The target was a bacterial OsmC family peroxiredoxin.

Target sequence: MAVRARSQGHLKSRVYSRNFSFEIGQPASFEEKDKYPSAMEYLLGALAGSLSTAFSTECAKDNLDVDDIEISLSGSLHNILAHLGMEEGDPSLSVIELKCFASTFDDEDKVREVWDRSVSRFPIAATLSKAVDLNITLALG

Starting binder: HLSPEMREFLPRLKGAIVQFAREFRATPEEFQEVVDVMQEAANQGASEAEILRRVNARMNEVLRRQAQ

The predicted pose of the binder on its target:
Amino acid sequence: MAVRARSQGHLKSRVYSRNFSFEIGQPASFEEKDKYPSAMEYLLGALAGSLSTAFSTECAKDNLDVDDIEISLSGSLHNILAHLGMEEGDPSLSVIELKCFASTFDDEDKVREVWDRSVSRFPIAATLSKAVDLNITLALG
Amino acid sequence: HLSPEMREFLPRLKGAIVQFAREFRATPEEFQEVVDVMQEAANQGASEAEILRRVNARMNEVLRRQAQ
């Protein structure tokens, strides 16, 4: 796995992965249109996408039908003002809240077992859980 | 009456709150909420350290609510 990033001016970078590229950034002012996801949004998006794909794929392996998978996430920092340069402190992520909603006509206990497997066996969630308090819930309809 | 230190500190902290709002996509209402915490604490005579603590707590509260 390899990526390359190039600065494209202030507040913007372009990342290259194989034949893909995408931009990371933030607006320079309130009036500037918000054109690019932030690095934090890409990180949370990678976690959400990894779990969504893992859950769907692992359900299919067990012949379980699960629909309408939707994951929402939020994250908190230990000390936002440390990140912003106003004081010394820990600027790292402290908590990620993750809520997954999905629907199924299959055995809910079996689906929850697959969900637990998807959370424990996949690299992004497993990696982040070593450093961040990862509060994960599944709601089945 | 603000001390010379406070007259320098408050604009700097407001600049950090602007940076917070841009980076974390705070709404105008959320931005104002954090500014109001800063201003209220300053009006009450809170120390710089106490103002930073209250602002940081409100910023985290805003982030947590964005998922709801």

All structures and binding changes described here were computed predictions, not laboratory measurements.

The first round swapped E to Y at position 23, in the binder's first helix. The glutamate had lain against the target's Q26 and H83, hydrogen bonding to H83 and, through its own backbone, to Q26. Predicted binding was weaker, so the starting binder remained the parent sequence. Tyrosine touched Q26 and reached the target's L84, but that apparently did not repay the lost hydrogen bonds.

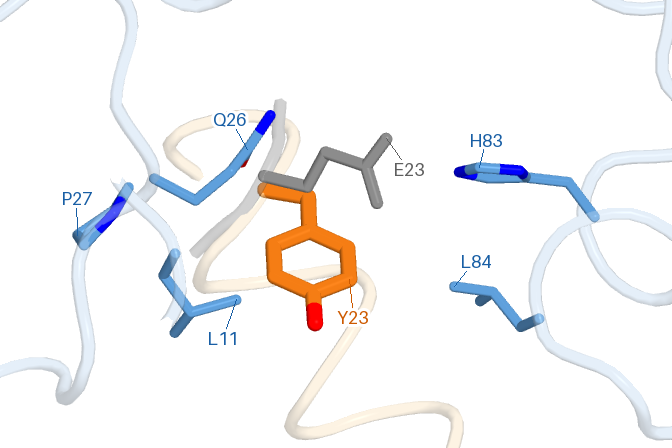
E to Y at position 23, with the old side chain in gray, the new one in orange, and target residues including Q26, H83 and L84 in blue. Dashes in these pictures mark polar contacts in a single prediction; only those that persist from model to model count as bonds in the text.

Next came L to K at position 52, in the third helix, where leucine had touched the target's L81, M86 and E87. Predicted binding grew stronger, and this became the parent sequence. Lysine stayed against L81 and formed a salt bridge with E87, while the binder's N56 gained hydrogen bonds to E87 and the L81 backbone. A polar residue probably suited the acidic neighbor better than leucine had.

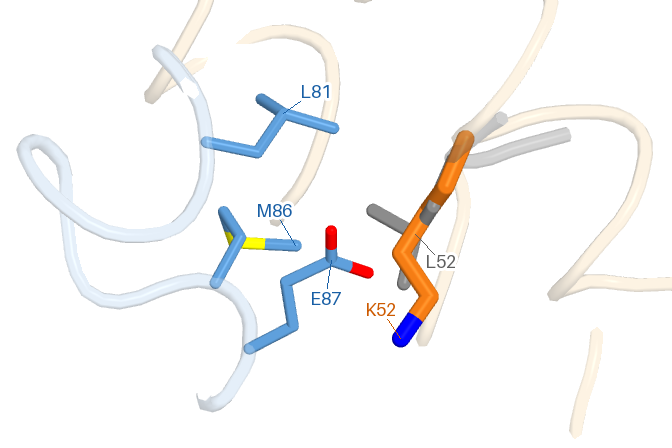
L to K at position 52, beside the target's L81, M86 and E87.

Round three tried F to Q at position 24, a first-helix residue resting on the target's H83. The swap weakened predicted binding and was dropped. Glutamine found no lasting contact, and the binder's V55 lost touch with the target's L81. The broad aromatic ring likely gave histidine a surface that a flexible amide could not.

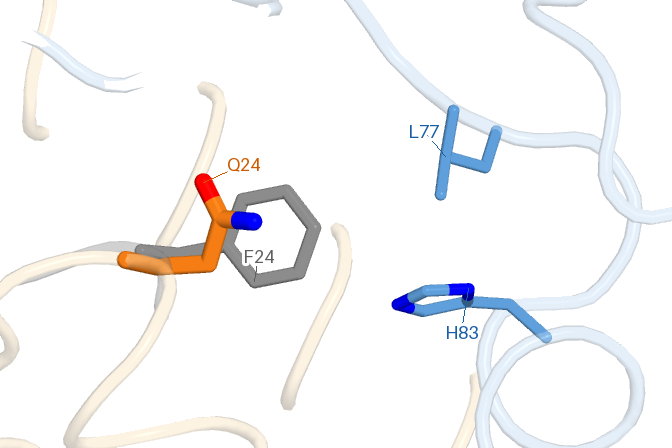
F to Q at position 24, with the target's L77 and H83.

In the same helix, round four swapped R to N at position 22. Arginine had touched the target's S29 and hydrogen bonded to the backbone of its A28. Predicted binding was about the same, and the parent sequence stood. Asparagine reproduced those contacts, suggesting they needed no positive charge, though the binder's E23 lost its backbone bond to the target's Q26.

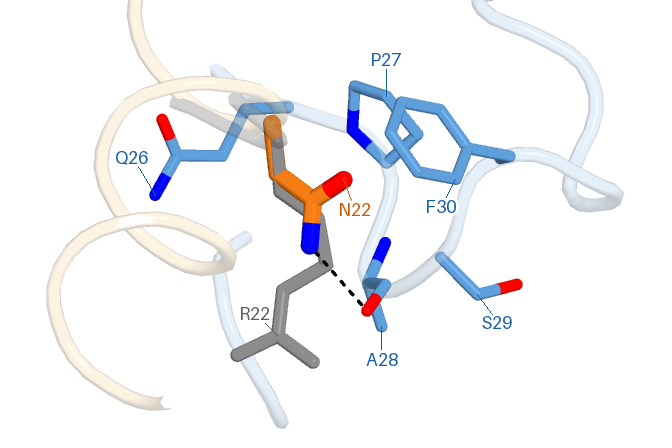
R to N at position 22, along the target's Q26 through F30.

One residue earlier, A to I at position 21 replaced an alanine that met the target's F30. This made no real difference to predicted binding and was not kept. Despite its size, isoleucine held no steady contact with the target, so the F30 contact probably contributed little.

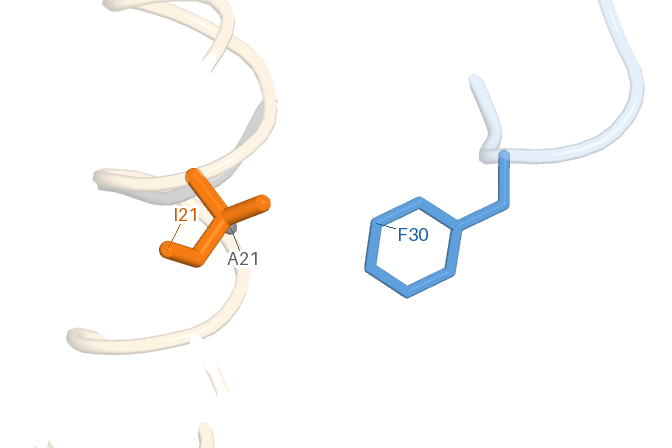
A to I at position 21, near the target's F30.

Round six swapped R to L at position 64, late in the third helix, where arginine had only grazed the target's S74 and S76. The result was stronger predicted binding, and L64 joined K52 in the parent sequence. Leucine settled against the target's G75 and S76, and its backbone hydrogen bonded to S74. Elsewhere, the binder's R25 gained a salt bridge with the target's E41 but lost a bond to the target's G25 backbone, and the binder's E23 let go of the target's Q26. An uncharged, nonpolar side chain may have lain more easily over this stretch of small residues.

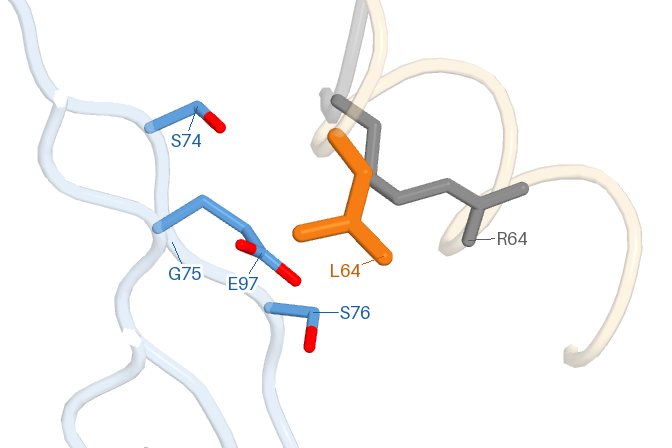
R to L at position 64, facing the target's S74, G75, S76 and E97.

The following swap was L to M at position 63, whose leucine leaned on the target's I80. Predicted binding held level, and leucine stayed. Methionine kept I80 and added the target's S76, while the binder's N60 traded a hydrogen bond to the target's L77 backbone for one to S76. Either hydrophobic side chain seemed able to cover I80.

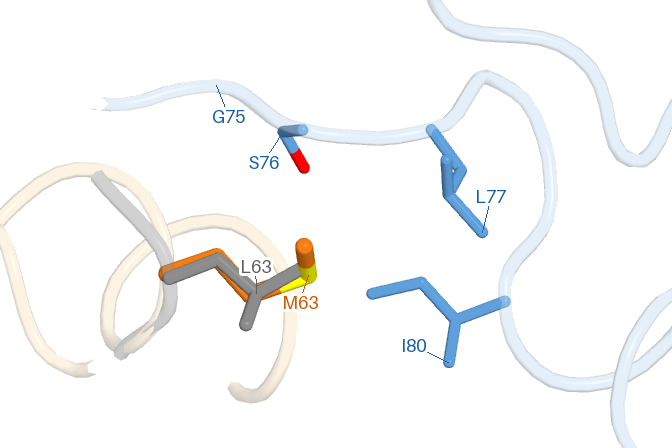
L to M at position 63, with the target's G75, S76, L77 and I80.

Round eight tested M to Y at position 59, where the third helix met the target's I80 and L81. Predicted binding was much weaker, and the swap was discarded. Tyrosine retained only I80. The binder also lost the salt bridge from K52 to the target's E87 and the bond from N56 to the L81 backbone. A rigid ring probably fit poorly where flexible methionine had nestled, disturbing its neighbors.

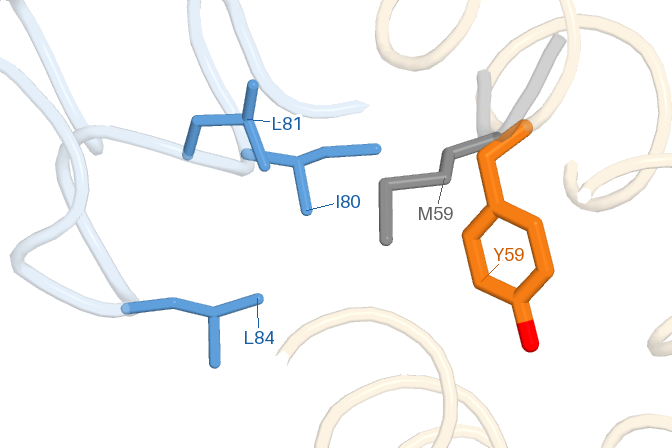
M to Y at position 59, beside the target's I80, L81 and L84.

A helical turn away came N to T at position 56. Asparagine had touched the target's N79 and L81, hydrogen bonding to N79 and to the backbone of I80 and L81. With threonine, predicted binding came out weaker, so asparagine was retained. The new residue merely brushed I80 and L81, likely because its short, branched side chain could not reproduce the amide's hydrogen bonds.

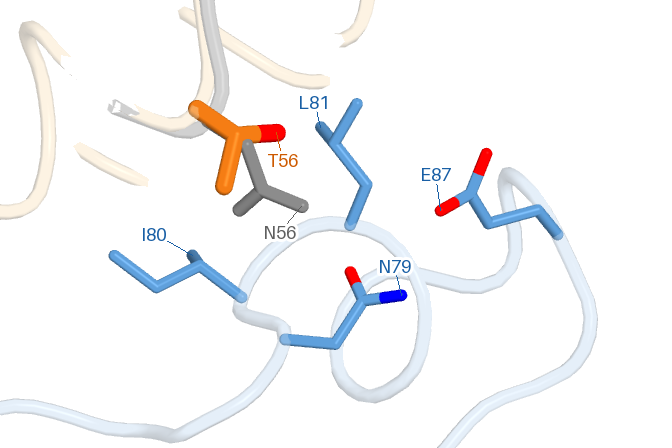
N to T at position 56, with the target's N79, I80, L81 and E87.

Round ten swapped R to Q at position 22, where arginine in the current parent sequence simply touched the target's A28. Predicted binding scarcely moved, and the swap was set aside. Glutamine kept that contact, bonded to the A28 backbone and reached the target's S29, while the binder's N56 lost its hydrogen bond to the target's N79. The gains and loss may have balanced.

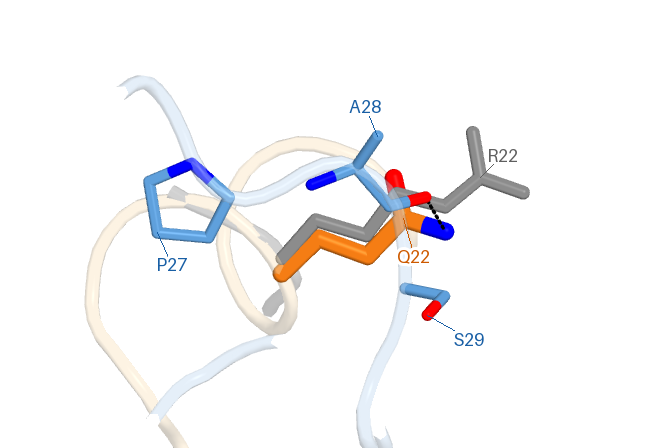
R to Q at position 22, near the target's P27, A28 and S29.

Then came R to I at position 25, in the loop after the first helix. On the target, arginine had contacted P27 and E41, formed salt bridges with D34 and E41, and hydrogen bonded to the Y36 backbone. Weaker predicted binding left the parent sequence as it was. Isoleucine held on to P27 alone, presumably because it offered neither the charge nor the hydrogen bond donors this acidic patch favored.

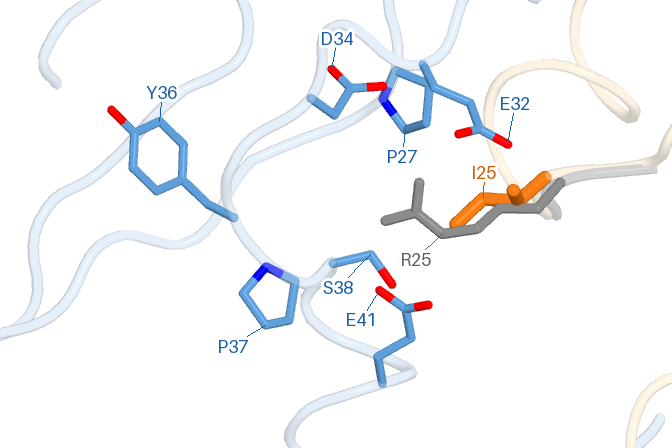
R to I at position 25, among target residues including P27, D34, Y36 and E41.

Round twelve tried L to V at position 13, a first-helix leucine lying against the target's L81 and M86. Predicted binding was essentially unchanged, and leucine was kept. Valine only skimmed M86, and the binder's A16 lost contact with the target's L84. The binder's N56 also exchanged its bond to the target's N79 for one to the target's H78 backbone. A smaller aliphatic residue appeared tolerable here.

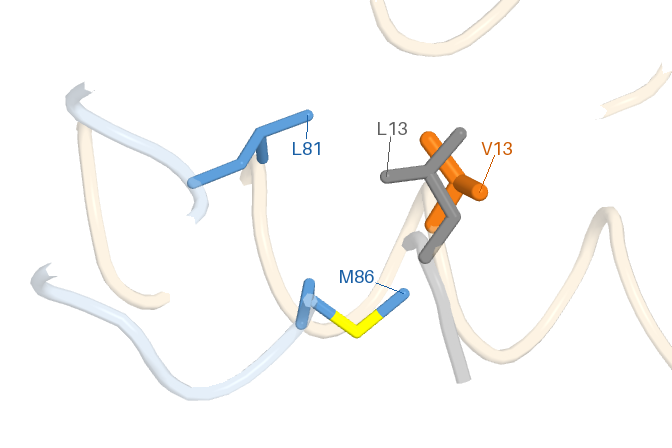
L to V at position 13, with the target's L81 and M86.

Earlier in that helix, F to Q at position 9 replaced a ring that made glancing contact with the target's M86. Predicted binding was neither stronger nor weaker, so the parent sequence carried on. Glutamine had no stable target contact, and the binder's A16 and K52 lost their L84 contact and E87 salt bridge with the target, respectively. Position 9 seemed peripheral.

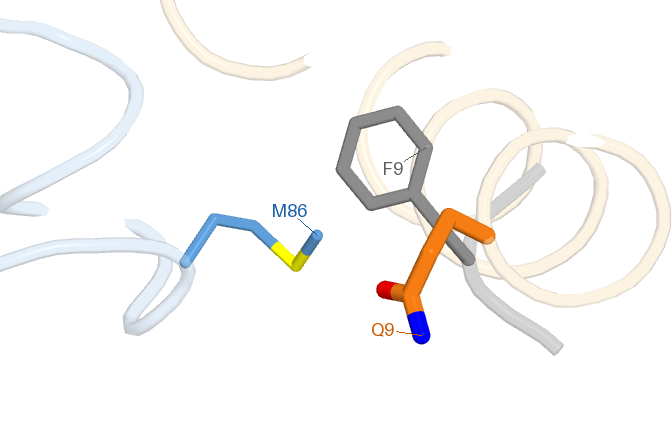
F to Q at position 9, near the target's M86.

Round fourteen swapped R to K at position 22, again replacing the arginine beside the target's A28. Predicted binding stayed about level, and lysine was not adopted. It bonded to the A28 backbone and touched the target's A28, S29 and F30. Those extra contacts brought no evident benefit, suggesting that various polar residues served equally well.

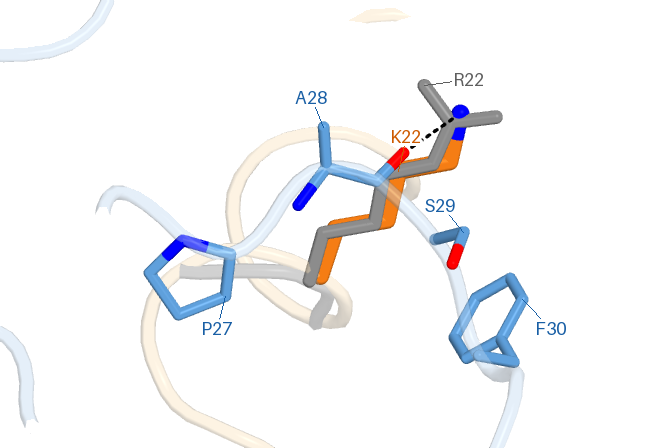
R to K at position 22, along the target's P27 through F30.

The next swap was L to M at position 64. Leucine had covered the target's G75 and S76, with its backbone bonded to the target's S74. The two versions had similar predicted binding, so leucine remained. Methionine spread across the target's S74, G75, S76 and E97 without that hydrogen bond, consistent with nonpolar contact mattering more than the bond itself.

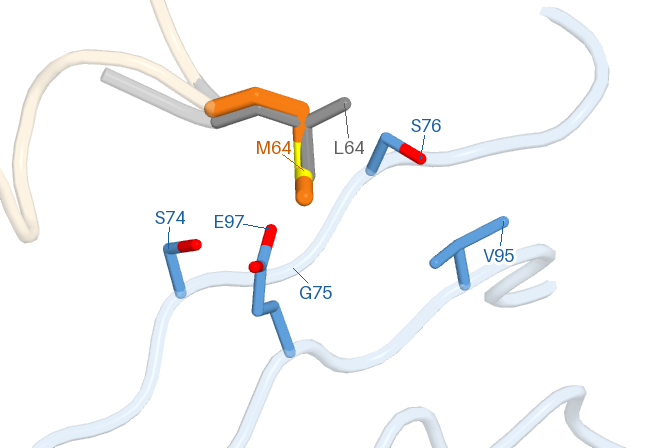
L to M at position 64, facing the target's S74, G75, S76, V95 and E97.

Round sixteen tested K to S at position 52, where lysine touched the target's L81 and paired with its E87. No clear change in predicted binding followed, and lysine stayed. Serine made only faint contact with either residue, while the binder's F9 gained the target's M86 and the binder's A16 lost the target's L84. The salt bridge thus looked dispensable, and the earlier gain may have come from replacing leucine with something polar.

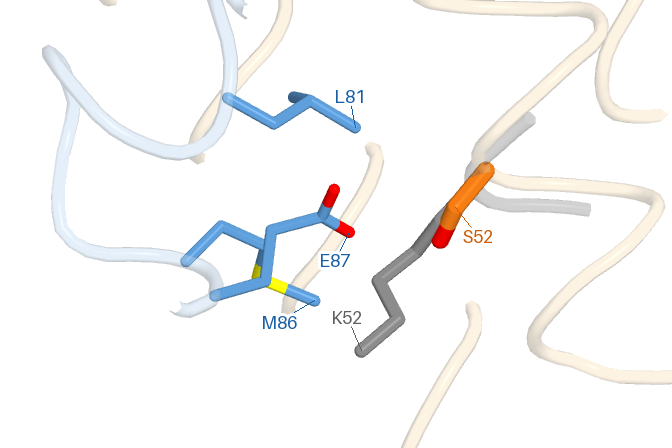
K to S at position 52, beside the target's L81, M86 and E87.

At the binder's tail, Q to A at position 68 trimmed a glutamine that just reached the target's K99. It left predicted binding much as before and was not carried forward. Alanine made no persistent contact, and there was probably little to lose.

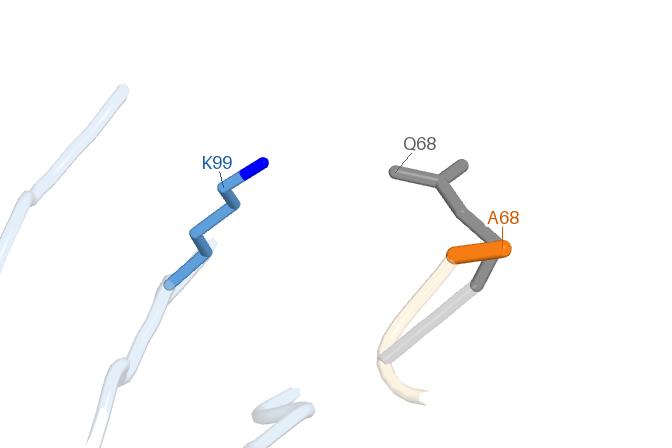
Q to A at position 68, near the target's K99.

Round eighteen swapped L to K at position 13, replacing the leucine against the target's L81 and M86. Predicted binding became far weaker, and the swap was rejected. Lysine kept L81 but not M86, and the binder's R12, A16 and K52 lost their respective M86 contact, L84 contact and E87 salt bridge with the target. Placing a charge against this hydrophobic patch was the likely cost.

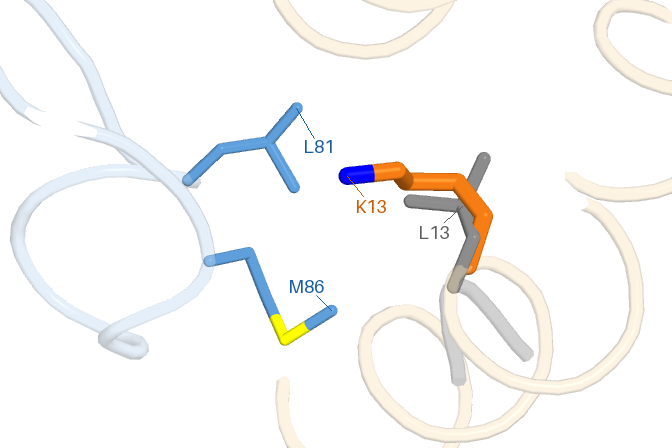
L to K at position 13, with the target's L81 and M86.

Another round tried L to F at position 13, starting from the same leucine contacts with the target's L81 and M86. Predicted binding was weaker, and leucine kept its place. Phenylalanine still touched both, but the binder's A16 lost the target's L84, K52 lost its salt bridge, and N56 lost its bond to the target's L81 backbone. Given that valine was tolerated and lysine was not, the site seemed to need a nonpolar residue of modest bulk.

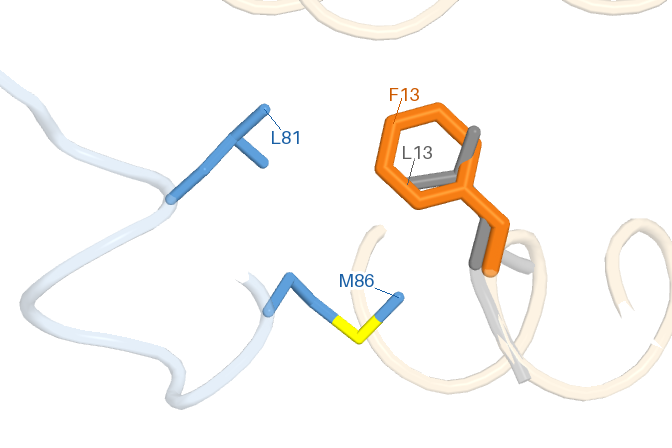
L to F at position 13, beside the target's L81 and M86.

The best design overall carried L to K at position 52 and R to L at position 64. Its predicted binding was stronger than the starting binder's, and its interface was modelled with confidence.

Final binder: HLSPEMREFLPRLKGAIVQFAREFRATPEEFQEVVDVMQEAANQGASEAEIKRRVNARMNEVLLRQAQ

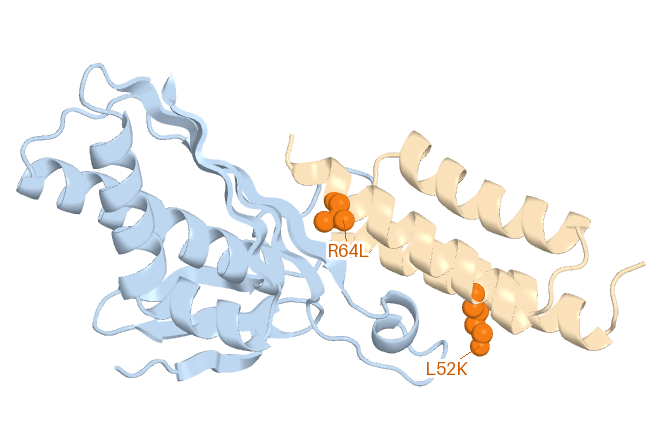
The whole final complex, with the target in pale blue, the binder in pale orange, and side chains that differ from the start as orange spheres.

The predictions favored a binder that covered the target's hydrophobic I80, L81, L84 and M86 with moderately sized nonpolar side chains. On the binder, that meant methionine at 59, leucine or valine at 13, and leucine or methionine at 63. Around that patch, they favored the binder's N56 for hydrogen bonds to the target's N79 and nearby backbone, E23 and F24 against the target's H83, and R25 for the target's acidic D34 and E41.

Leucine or methionine suited binder position 64, over the target's G75 and S76, and position 52 did best with a polar residue, charged or not. Binder positions 9, 21, 22 and 68 were indifferent to the swaps tried. The changes to avoid, by these predictions, were above all lysine at 13 and tyrosine at 59, followed by an aromatic ring at 13 and swaps that gave up the hydrogen bonds, ring contact or salt bridges at 23, 24, 25 and 56.